# An antibody Fv against a DUF3806 domain, change by change

The surface covered by this binder was a mostly helical patch of a DUF3806 domain-containing protein from Actinomycetes, with exposed hydrophobic side chains lying beside acidic ones. The binder was an antibody Fv, made of the variable domains of a heavy chain (HC) and a light chain (LC). Every structure and every effect on binding described here was computed, and none was measured.

Target sequence: MSLPVPLTVETAAALADSVVDAARQLNGVELDFSEASLAQVDAILDEFHEIGSRATASATVAFGAYIGEVLVRNAGYRWRDTTAEERDLYGGWPMVVARDADQKVANPIGKAFKRVDNGPGEGVAFFYTVMAQS

Starting Fv: VH: QVQLVQSGSELKKPGASVKVSCKASGYTFTDYDMHWVRQAPGQGLEWMGWINVKKGIITYADDFKGRFVFSLDTSVSTAYLQISSLKAEDTAVYYCARSLGSFGILAYWGQGTLVTVSS VL: DIVMTQSPLSLPVTPGEPASISCKSSQSLYNELLFEFFLAWYLQKPGQSPQLLIYWASYRASGVPDRFSGSGSGTDFTLKISRVEAEDVGVYYCKQSKILNAFGQGTKLEIK

Predicted structure:
Amino acid sequence: MSLPVPLTVETAAALADSVVDAARQLNGVELDFSEASLAQVDAILDEFHEIGSRATASATVAFGAYIGEVLVRNAGYRWRDTTAEERDLYGGWPMVVARDADQKVANPIGKAFKRVDNGPGEGVAFFYTVMAQS
Amino acid sequence: QVQLVQSGSELKKPGASVKVSCKASGYTFTDYDMHWVRQAPGQGLEWMGWINVKKGIITYADDFKGRFVFSLDTSVSTAYLQISSLKAEDTAVYYCARSLGSFGILAYWGQGTLVTVSS
Amino acid sequence: DIVMTQSPLSLPVTPGEPASISCKSSQSLYNELLFEFFLAWYLQKPGQSPQLLIYWASYRASGVPDRFSGSGSGTDFTLKISRVEAEDVGVYYCKQSKILNAFGQGTKLEIK
Repeated sequence: MSLPVPLTVETAAALADSVVDAARQLNGVELDFSEASLAQVDAILDEFHEIGSRATASATVAFGAYIGEVLVRNAGYRWRDTTAEERDLYGGWPMVVARDADQKVANPIGKAFKRVDNGPGEGVAFFYTVMAQS
Repeated sequence: QVQLVQSGSELKKPGASVKVSCKASGYTFTDYDMHWVRQAPGQGLEWMGWINVKKGIITYADDFKGRFVFSLDTSVSTAYLQISSLKAEDTAVYYCARSLGSFGILAYWGQGTLVTVSS
Repeated sequence: DIVMTQSPLSLPVTPGEPASISCKSSQSLYNELLFEFFLAWYLQKPGQSPQLLIYWASYRASGVPDRFSGSGSGTDFTLKISRVEAEDVGVYYCKQSKILNAFGQGTKLEIK
């Protein structure tokens, strides 16, 4: 099943918004783009682990967009396309979030896939904490 | 190796009660939902309901609200189905099944427990 | 409540030939969180417990031969067996898990 919209710099926020609407169907899982909401994202991605990221790939990309948007809204990051060098180093992901103030780069889509495939040691709430630090 | 091992067959008279057990092994019992499924002789599968084992929340299908009670003993990784006031039409094989996540994908099944209700 | 309707209810097949089983739901099985249809297929061989074949309309469960494939979207789903083998005999059930759970009536596949 394909994403409702293609993931681009221009569509990442809309894709993250669609995740919020869908997550509400989990009986009141309310994603509000706060740092605290990432604990709920960790719990949802944990449910994908046994199935695997191949079968859950579209949802995992969408949650990656959500994680990135939390960094954008709260920690001074912006979406941009991955450079050729970054694709070589980071496994070919098409987009990252970057912070001009200190030149940090984060790969929230790749992180969501690692969380699904490798489990709680790849926690997205902890990832945010590390990447948000000055 | 996920395994669900159910208790043995039961022969009961109408009006009695029965308690079927489903002992789980090979995984963390509290991380996965447990479902119960009925199959009357020569008939199809009927979903009876499920337990969210972590939260202890039980949901029954409409036709199974009443005499059918699900319960757990997490200290021995066991789910139970109790049927009270047994009727002849309760004669069936009863299966437990574990889902993948909370998605209702019944990947692992017990061997089934035949309950026979006869005068 | 989502009603699941299978057809045919009985399916005699010659070994080596393809088989196709239809499952229709009374409402869309699309899940907006997963972007998948919450439809699974199970096989119950004679004298055995049911076993999972396909989940989310088209994903084969672990250990299921690639002659089994699932397809469909919305309310219309199909299980196909490209070449039926003797071990494929049994009753095939679809099940939805979008709103609670419900099985179809079953399709008995027999060798003729």

Numbering runs sequentially along each chain and follows no antibody scheme. Binder residues carry an HC or LC label, and unlabelled residues belong to the target.

In the starting model, the heavy chain covered Glu47, Phe48, Glu50 and Ile51, mainly through CDR-H3. CDR-L1 spread from the target's N-terminus to the helical residues Ala22, Leu26, Ala59 and Phe63, while CDR-L2 lay over Ile51, Ala55 and Thr56. A script chose the changes. Each design was built from the best one so far, the incumbent, and compared with it.

## 1. HC F103D

Computed binding went down with HC F103D. HC Phe103, in CDR-H3, had rested against Glu47, Phe48 and Ile51, and with aspartate there the Fv could not be placed reliably. The change probably both removed hydrophobic cover from Phe48 and Ile51 and brought a negative charge up to Glu47. The starting design remained the incumbent.

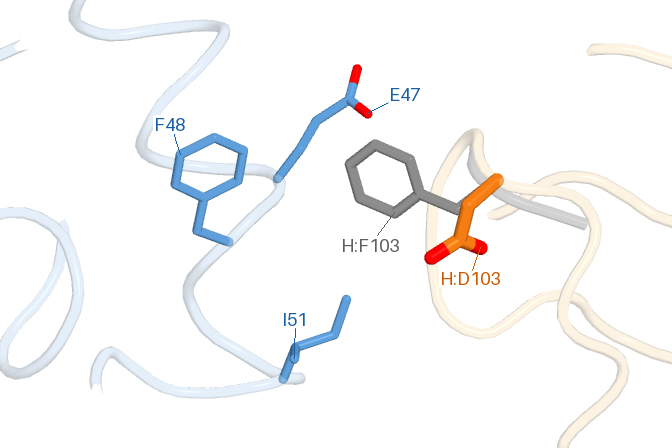
HC F103D laid onto the earlier design's pose near Glu47, Phe48 and Ile51, with the old side chain gray, the new one orange and target residues blue. Only one of the repeated predictions is pictured each time, with dashes for its possible hydrogen bonds; the text follows the consensus of the predictions, so the two can differ.

## 2. LC Y30F, L34F and Y59N

Together, LC Y30F, L34F and Y59N were predicted to be tolerated. In CDR-L1, LC Leu34 had touched Phe48, and the larger phenylalanine also reached Leu26 and Ala59. Meanwhile LC Phe30 lost the tyrosine's contact with Met1, and LC Asn59 in CDR-L2 lost the contact with Ala55. Gains and losses may have cancelled, and none of the changes was kept.

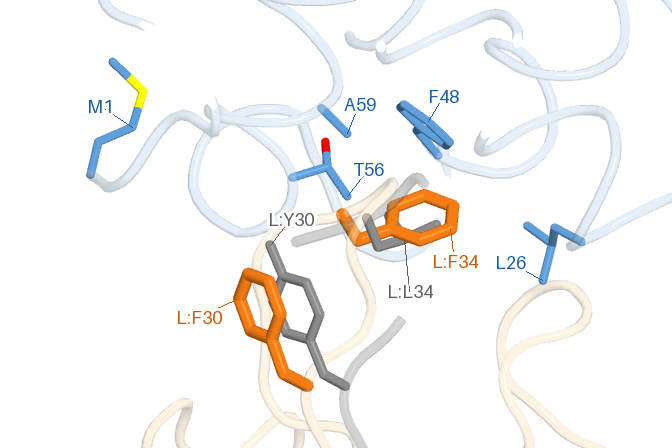
LC L34F and Y30F, shown with Met1, Leu26, Phe48, Thr56 and Ala59.

## 3. HC Y32N

HC Y32N was predicted to be advantageous. The ring of HC Tyr32, in CDR-H1, had leaned on Glu50, whereas asparagine formed a hydrogen bond with it. A small amide able to donate to the carboxylate plausibly suited this charged spot better than an aromatic ring did. This design became the incumbent.

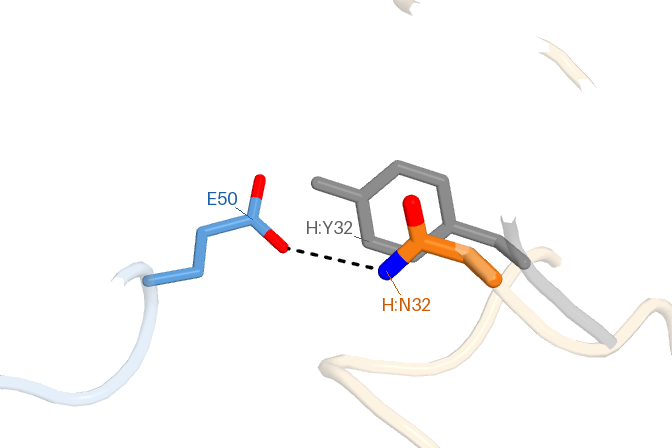
HC Y32N beside Glu50.

## 4. HC Y108E

Replacing HC Tyr108 with glutamate sent computed binding down. This CDR-H3 tyrosine had only grazed Glu50, yet the variant had no dependable binding mode. Repulsion between the glutamates is one explanation, and the loss of a ring supporting the base of the loop is another. The tyrosine stayed.

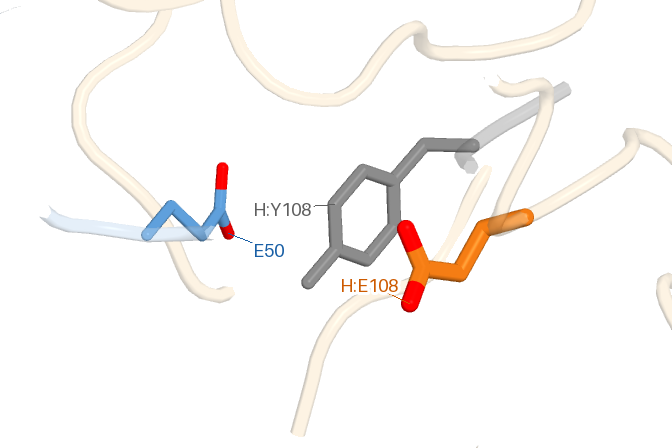
HC Y108E and the nearby Glu50.

## 5. HC S99L

HC S99L was predicted to be severely damaging. HC Ser99 had made only marginal contact with Glu50, so its contacts did not explain why the modelled complex became uncertain. A bulky leucine may have distorted CDR-H3 right beside HC Arg98, which formed a salt bridge with Glu50. The change was discarded.

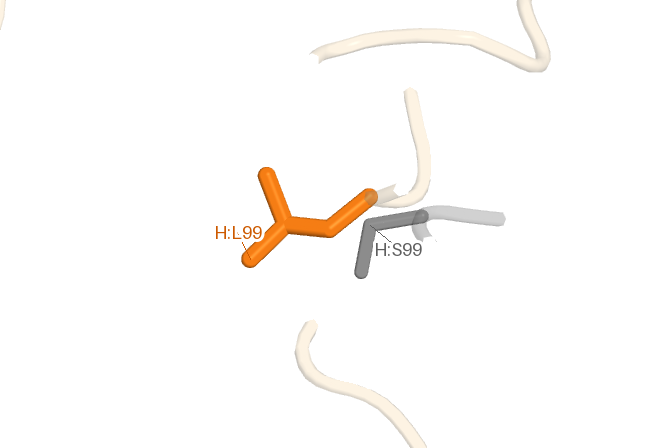
HC S99L, with no target residue close enough to be drawn.

## 6. LC F35Q

LC F35Q left computed binding about level. LC Phe35 had lain against Pro4, Ser58, Ala59 and Ala62, with a backbone hydrogen bond to Met1. Glutamine merely brushed Ser2, Leu3, Pro4 and Ser58, while neighbouring LC Leu34 picked up Thr56. The ring apparently contributed less than its many contacts suggested. The incumbent was unchanged.

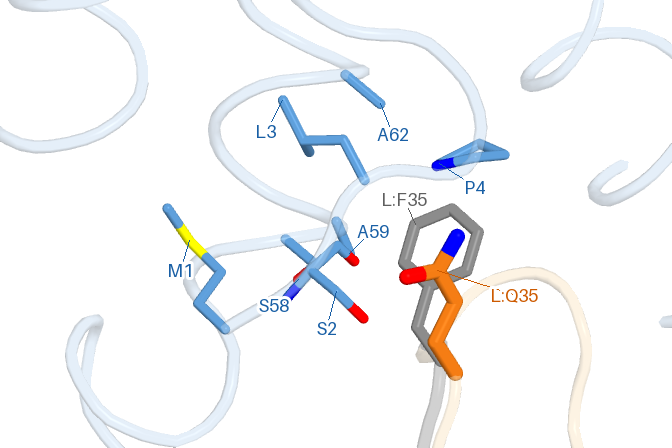
LC F35Q among Met1, Ser2, Leu3, Pro4, Ser58, Ala59 and Ala62.

## 7. HC N32T and LC L34F

Computed binding fell steeply when HC N32T was combined with LC L34F. The incumbent's HC Asn32 had hydrogen-bonded to Glu50 and its LC Leu34 had touched Phe48, but the variant gave no trustworthy arrangement to compare. Since LC L34F had been part of the tolerated design 2, the shorter, branched threonine was the likelier culprit, though it was never tested alone. Neither change was kept.

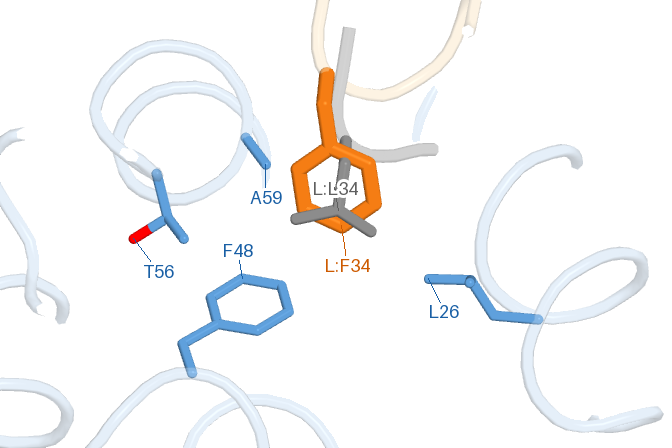
LC L34F, shown with Leu26, Phe48, Thr56 and Ala59.

## 8. HC F103Y and LC L33F

With HC F103Y and LC L33F, computed binding went up. HC Tyr103 kept a ring against Ile51, touched Leu26 and made hydrogen bonds to Asn27 and Glu47. Tyrosine suits such a boundary between hydrophobic and polar surface, offering a hydroxyl without the charge of the aspartate in design 1. LC Leu33 had contacted Ala22 and Phe63, while its replacement lay along Asp21, Ala22 and Gln25.

The surroundings adjusted too. LC Leu34 reached Leu26, the LC Phe35 backbone bonded to Ser2, and the framework residue LC Tyr55 bonded to the backbone of Ile51, although HC Ser102 lost its backbone hydrogen bond to Glu47. The credit could not be divided between the changes, and both entered the new incumbent.

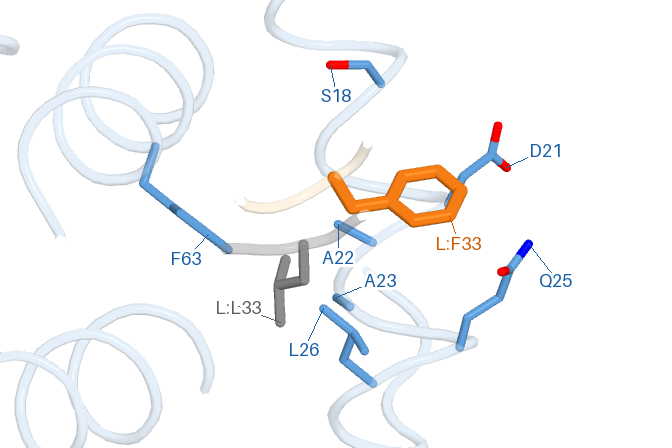
LC L33F, shown with Ser18, Asp21, Ala22, Ala23, Gln25, Leu26 and Phe63.

## 9. HC S102P

HC S102P was predicted to be damaging. HC Ser102 had hydrogen-bonded to Glu47, whereas proline only skimmed Leu26, Asn27 and Glu47. The bonds from HC Asn32 to Glu50 and from LC Phe35 to Ser2 also disappeared. Proline has no donor to offer a carboxylate and restricts the backbone, so it may have both removed a bond and shifted the fit. Serine was retained.

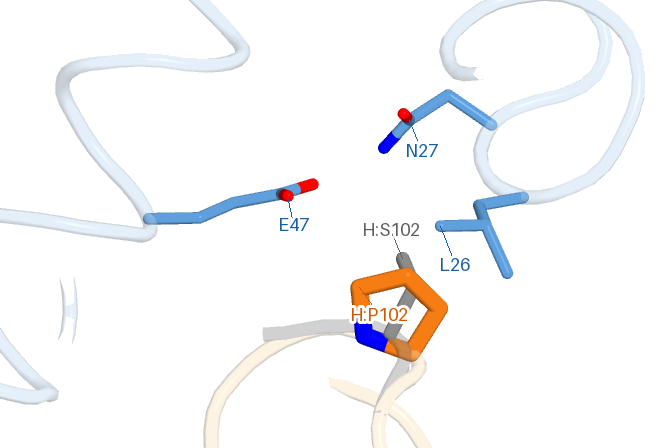
HC S102P near Leu26, Asn27 and Glu47.

## 10. HC Y103I, LC F35W and LC Y55N

The combination of HC Y103I, LC F35W and LC Y55N drove computed binding far down, and no clear complex emerged. Isoleucine could not supply the hydrogen bonds of HC Tyr103 to Asn27 and Glu47. Asparagine was probably too short to replace LC Tyr55 against Ile51 and Ala55, and tryptophan added bulk where LC Phe35 had met the N-terminus, Ser58 and Ala59. Any of these could have contributed, and all were dropped.

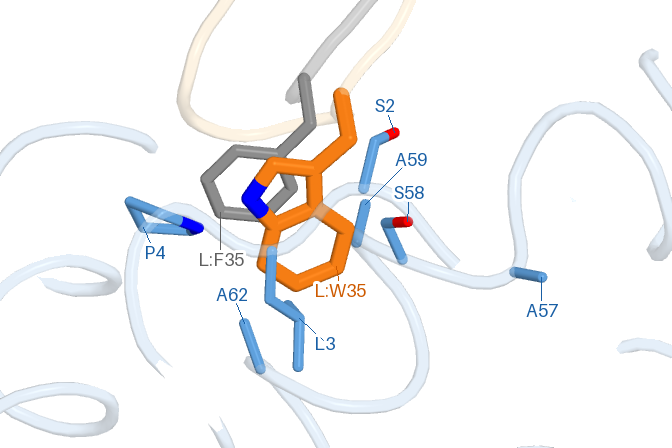
LC F35W laid onto the earlier design's pose, with Ser2, Leu3, Pro4, Ala57, Ser58, Ala59 and Ala62.

## 11. HC R98H and Y108V

Pairing HC R98H with Y108V was predicted to be very damaging. HC Arg98 had formed the salt bridge with Glu50, with HC Tyr108 just within reach of the same residue, and the variant's position on the target was unresolved. Histidine, shorter and mostly uncharged at neutral pH, was unlikely to sustain that bridge. Valine may have added to the harm, since design 4 had also suffered on losing this tyrosine. The incumbent stood.

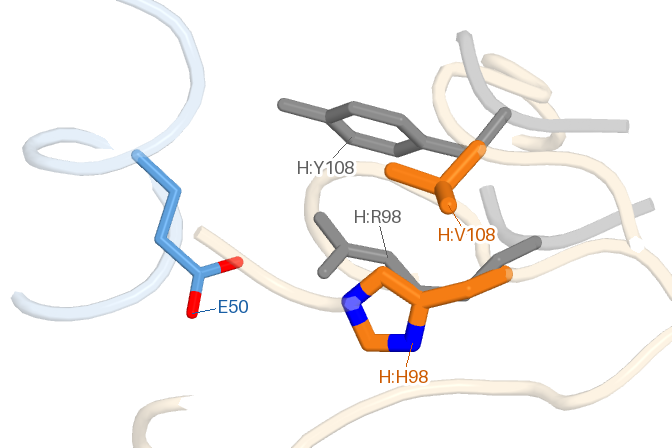
HC R98H and Y108V around Glu50.

## 12. LC L34F, E36Q and F38L

Computed binding rose sharply with LC L34F, E36Q and F38L, all in CDR-L1. LC Phe34 kept the leucine's contacts with Leu26 and Phe48 and added Thr56 and Ala59. LC Glu36 had hardly reached Ala55, but glutamine hydrogen-bonded to its backbone, as an amide can do with a carbonyl oxygen. Neither residue at LC position 38 made lasting contact with the target.

LC Phe33 also moved from Asp21 and Gln25 to Ala59 and Phe63, a more hydrophobic setting, while HC Asn32 lost its bond to Glu50. Because LC L34F had brought no gain in the combinations of designs 2 and 7, any benefit from it may have depended on its new neighbours. All three changes passed into the new incumbent.

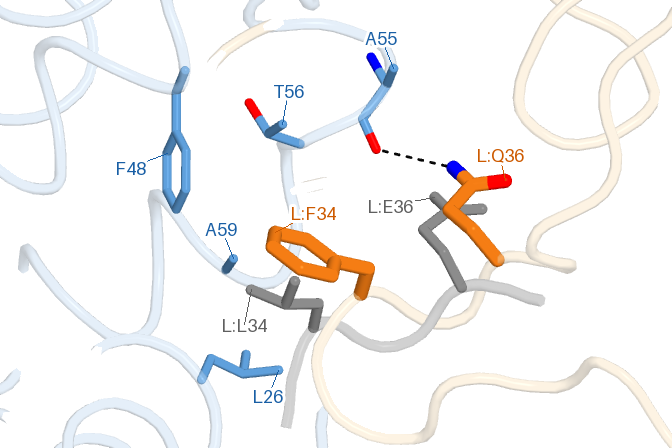
LC L34F and E36Q, shown with Leu26, Phe48, Ala55, Thr56 and Ala59.

## 13. LC F35A

Trimming LC Phe35 to alanine was predicted to be advantageous. The ring had contacted Ser2, Leu3, Pro4 and Ser58, and alanine touched only Ser2, so the contacts alone did not explain the gain. A small residue may have let the loop settle more easily beside the N-terminus. That reading fitted the tolerance of glutamine in design 6, where the ring had also been dispensable. This design took over as the incumbent.

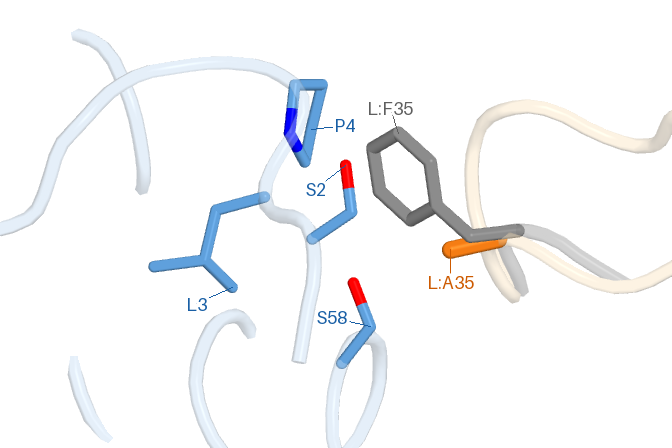
LC F35A beside Ser2, Leu3, Pro4 and Ser58.

## 14. HC R98H, L100H and S102N

HC R98H, L100H and S102N together lowered computed binding. HC His98 lost the salt bridge and had no stable contact with the target. HC Leu100 had covered Glu50 and Ile51, whereas histidine left Ile51, lay against Glu47 and Glu50, and hydrogen-bonded to the latter. HC Asn102 exchanged the serine's bond to Glu47 for contact and a backbone bond with Leu26.

Elsewhere, HC Tyr103 traded Phe48 for Leu26, HC Lys55 traded a bond to the Asn27 backbone for contact with Gly28, and HC Asp31 moved away from Asp46. The new interactions apparently did not repay the losses. HC R98H had now appeared in two weaker designs, though never alone, and the changes were not kept.

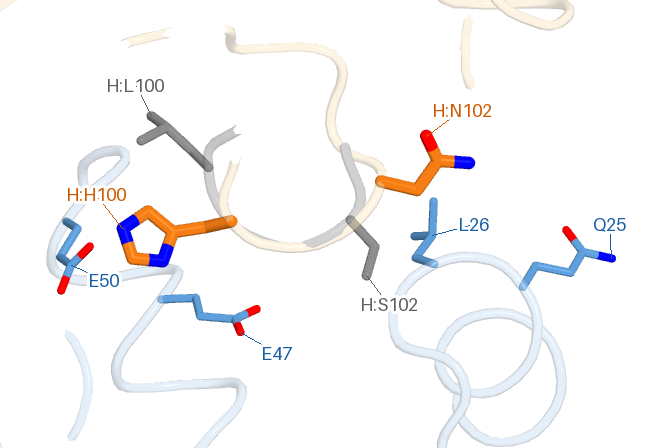
HC L100H and S102N, with the old binder laid onto the new pose near Gln25, Leu26, Glu47 and Glu50.

## 15. HC D31N

HC D31N was predicted to be tolerated. HC Asp31, in CDR-H1, had sat close to the like-charged Asp46, and asparagine made only glancing contact there. Removing the charge brought no clear benefit, perhaps because water already screened the repulsion. The aspartate stayed.

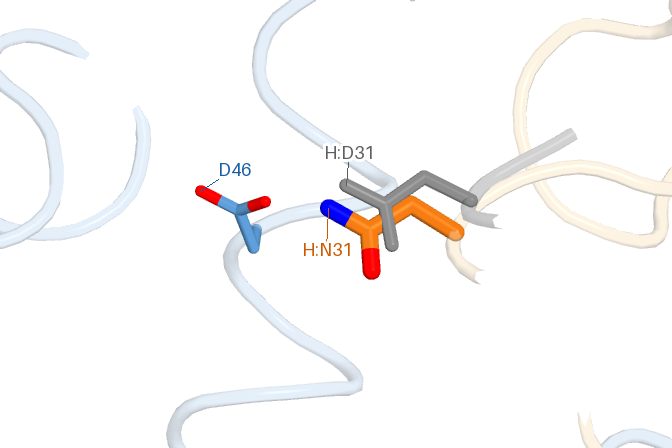
HC D31N next to Asp46.

## 16. HC A107G

Computed binding held steady with HC A107G. Neither residue at this CDR-H3 position engaged the target consistently. HC Ser102 regained a backbone hydrogen bond to Glu47, possibly through added loop flexibility, but this was not enough to displace the incumbent.

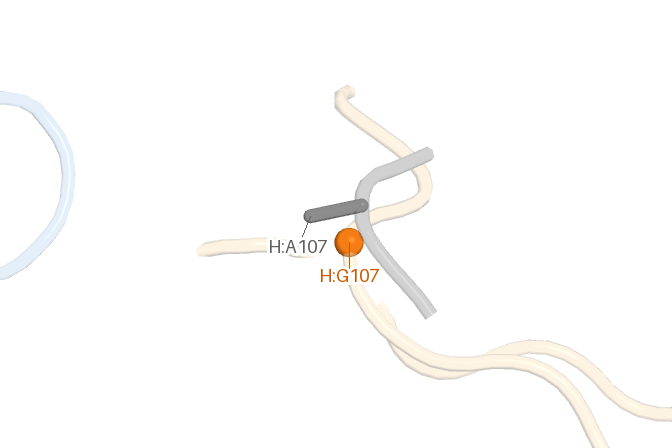
HC A107G, with no target residue near enough to be drawn.

## 17. LC A61F

LC A61F made no appreciable difference to computed binding. Neither alanine nor phenylalanine at this CDR-L2 position had a persistent contact with the target, so the added ring presumably had nothing there to cover. It was not carried forward.

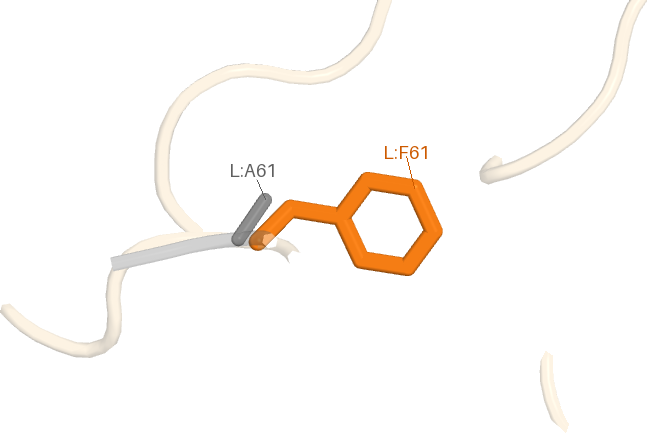
LC A61F, with no target residue within drawing range.

## The final design and what the target wants

Design 13 was the best overall, with a confidently modelled interface and computed binding far above that of the start. It carried HC Y32N and F103Y, together with LC L33F, L34F, F35A, E36Q and F38L.

Final Fv: VH: QVQLVQSGSELKKPGASVKVSCKASGYTFTDNDMHWVRQAPGQGLEWMGWINVKKGIITYADDFKGRFVFSLDTSVSTAYLQISSLKAEDTAVYYCARSLGSYGILAYWGQGTLVTVSS VL: DIVMTQSPLSLPVTPGEPASISCKSSQSLYNEFFAQFLLAWYLQKPGQSPQLLIYWASYRASGVPDRFSGSGSGTDFTLKISRVEAEDVGVYYCKQSKILNAFGQGTKLEIK

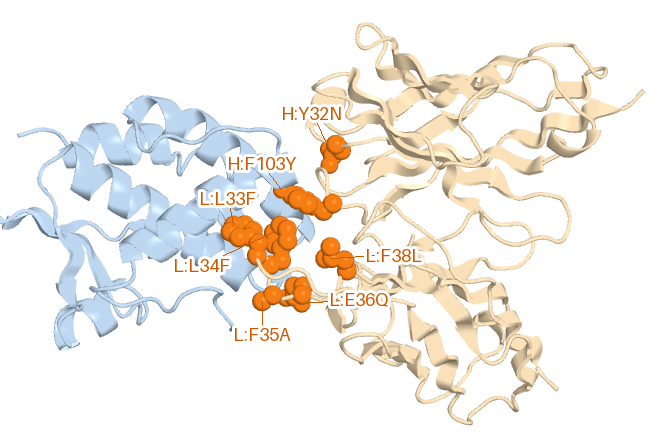
The whole final complex, with the target pale blue, the binder pale orange and the side chains that differ from the start as orange spheres.

The predictions favored aromatic cover for the hydrophobic face of the helices. LC Phe33 spanned Val19, Ala22, Leu26, Ala59, Ala62 and Phe63, and LC Phe34 covered Leu26, Phe48, Thr56 and Ala59. HC Tyr103 sat over Phe48 and Ile51 while bonding to Asn27 and Glu47. HC Leu100, HC Ile105, LC Tyr55 and LC Trp56 completed the hydrophobic surround of Ile51. The new rings arrived with other changes, so the evidence supported them as a set.

At the acidic edge, the predictions favored a positive charge and hydrogen-bond donors: HC Arg98 for Glu50 and HC Ser102 for Glu47. Asparagine was preferred at HC position 32, although its bond to Glu50 did not persist. The target's backbone offered further partners, with LC Gln36 bonding at Ala55, LC Tyr55 at Ile51, and HC Lys55 at Asn27 and Gly28. Beside the N-terminus, a small residue did best at LC position 35.

The predictions argued against acidic residues at HC positions 103 and 108, leucine at HC position 99, proline at HC position 102 and combinations that gave up HC Arg98. Extra contacts were not enough by themselves to raise computed binding, which was highest with rings on the hydrophobic patch, donors facing the glutamates and little bulk beside the N-terminus.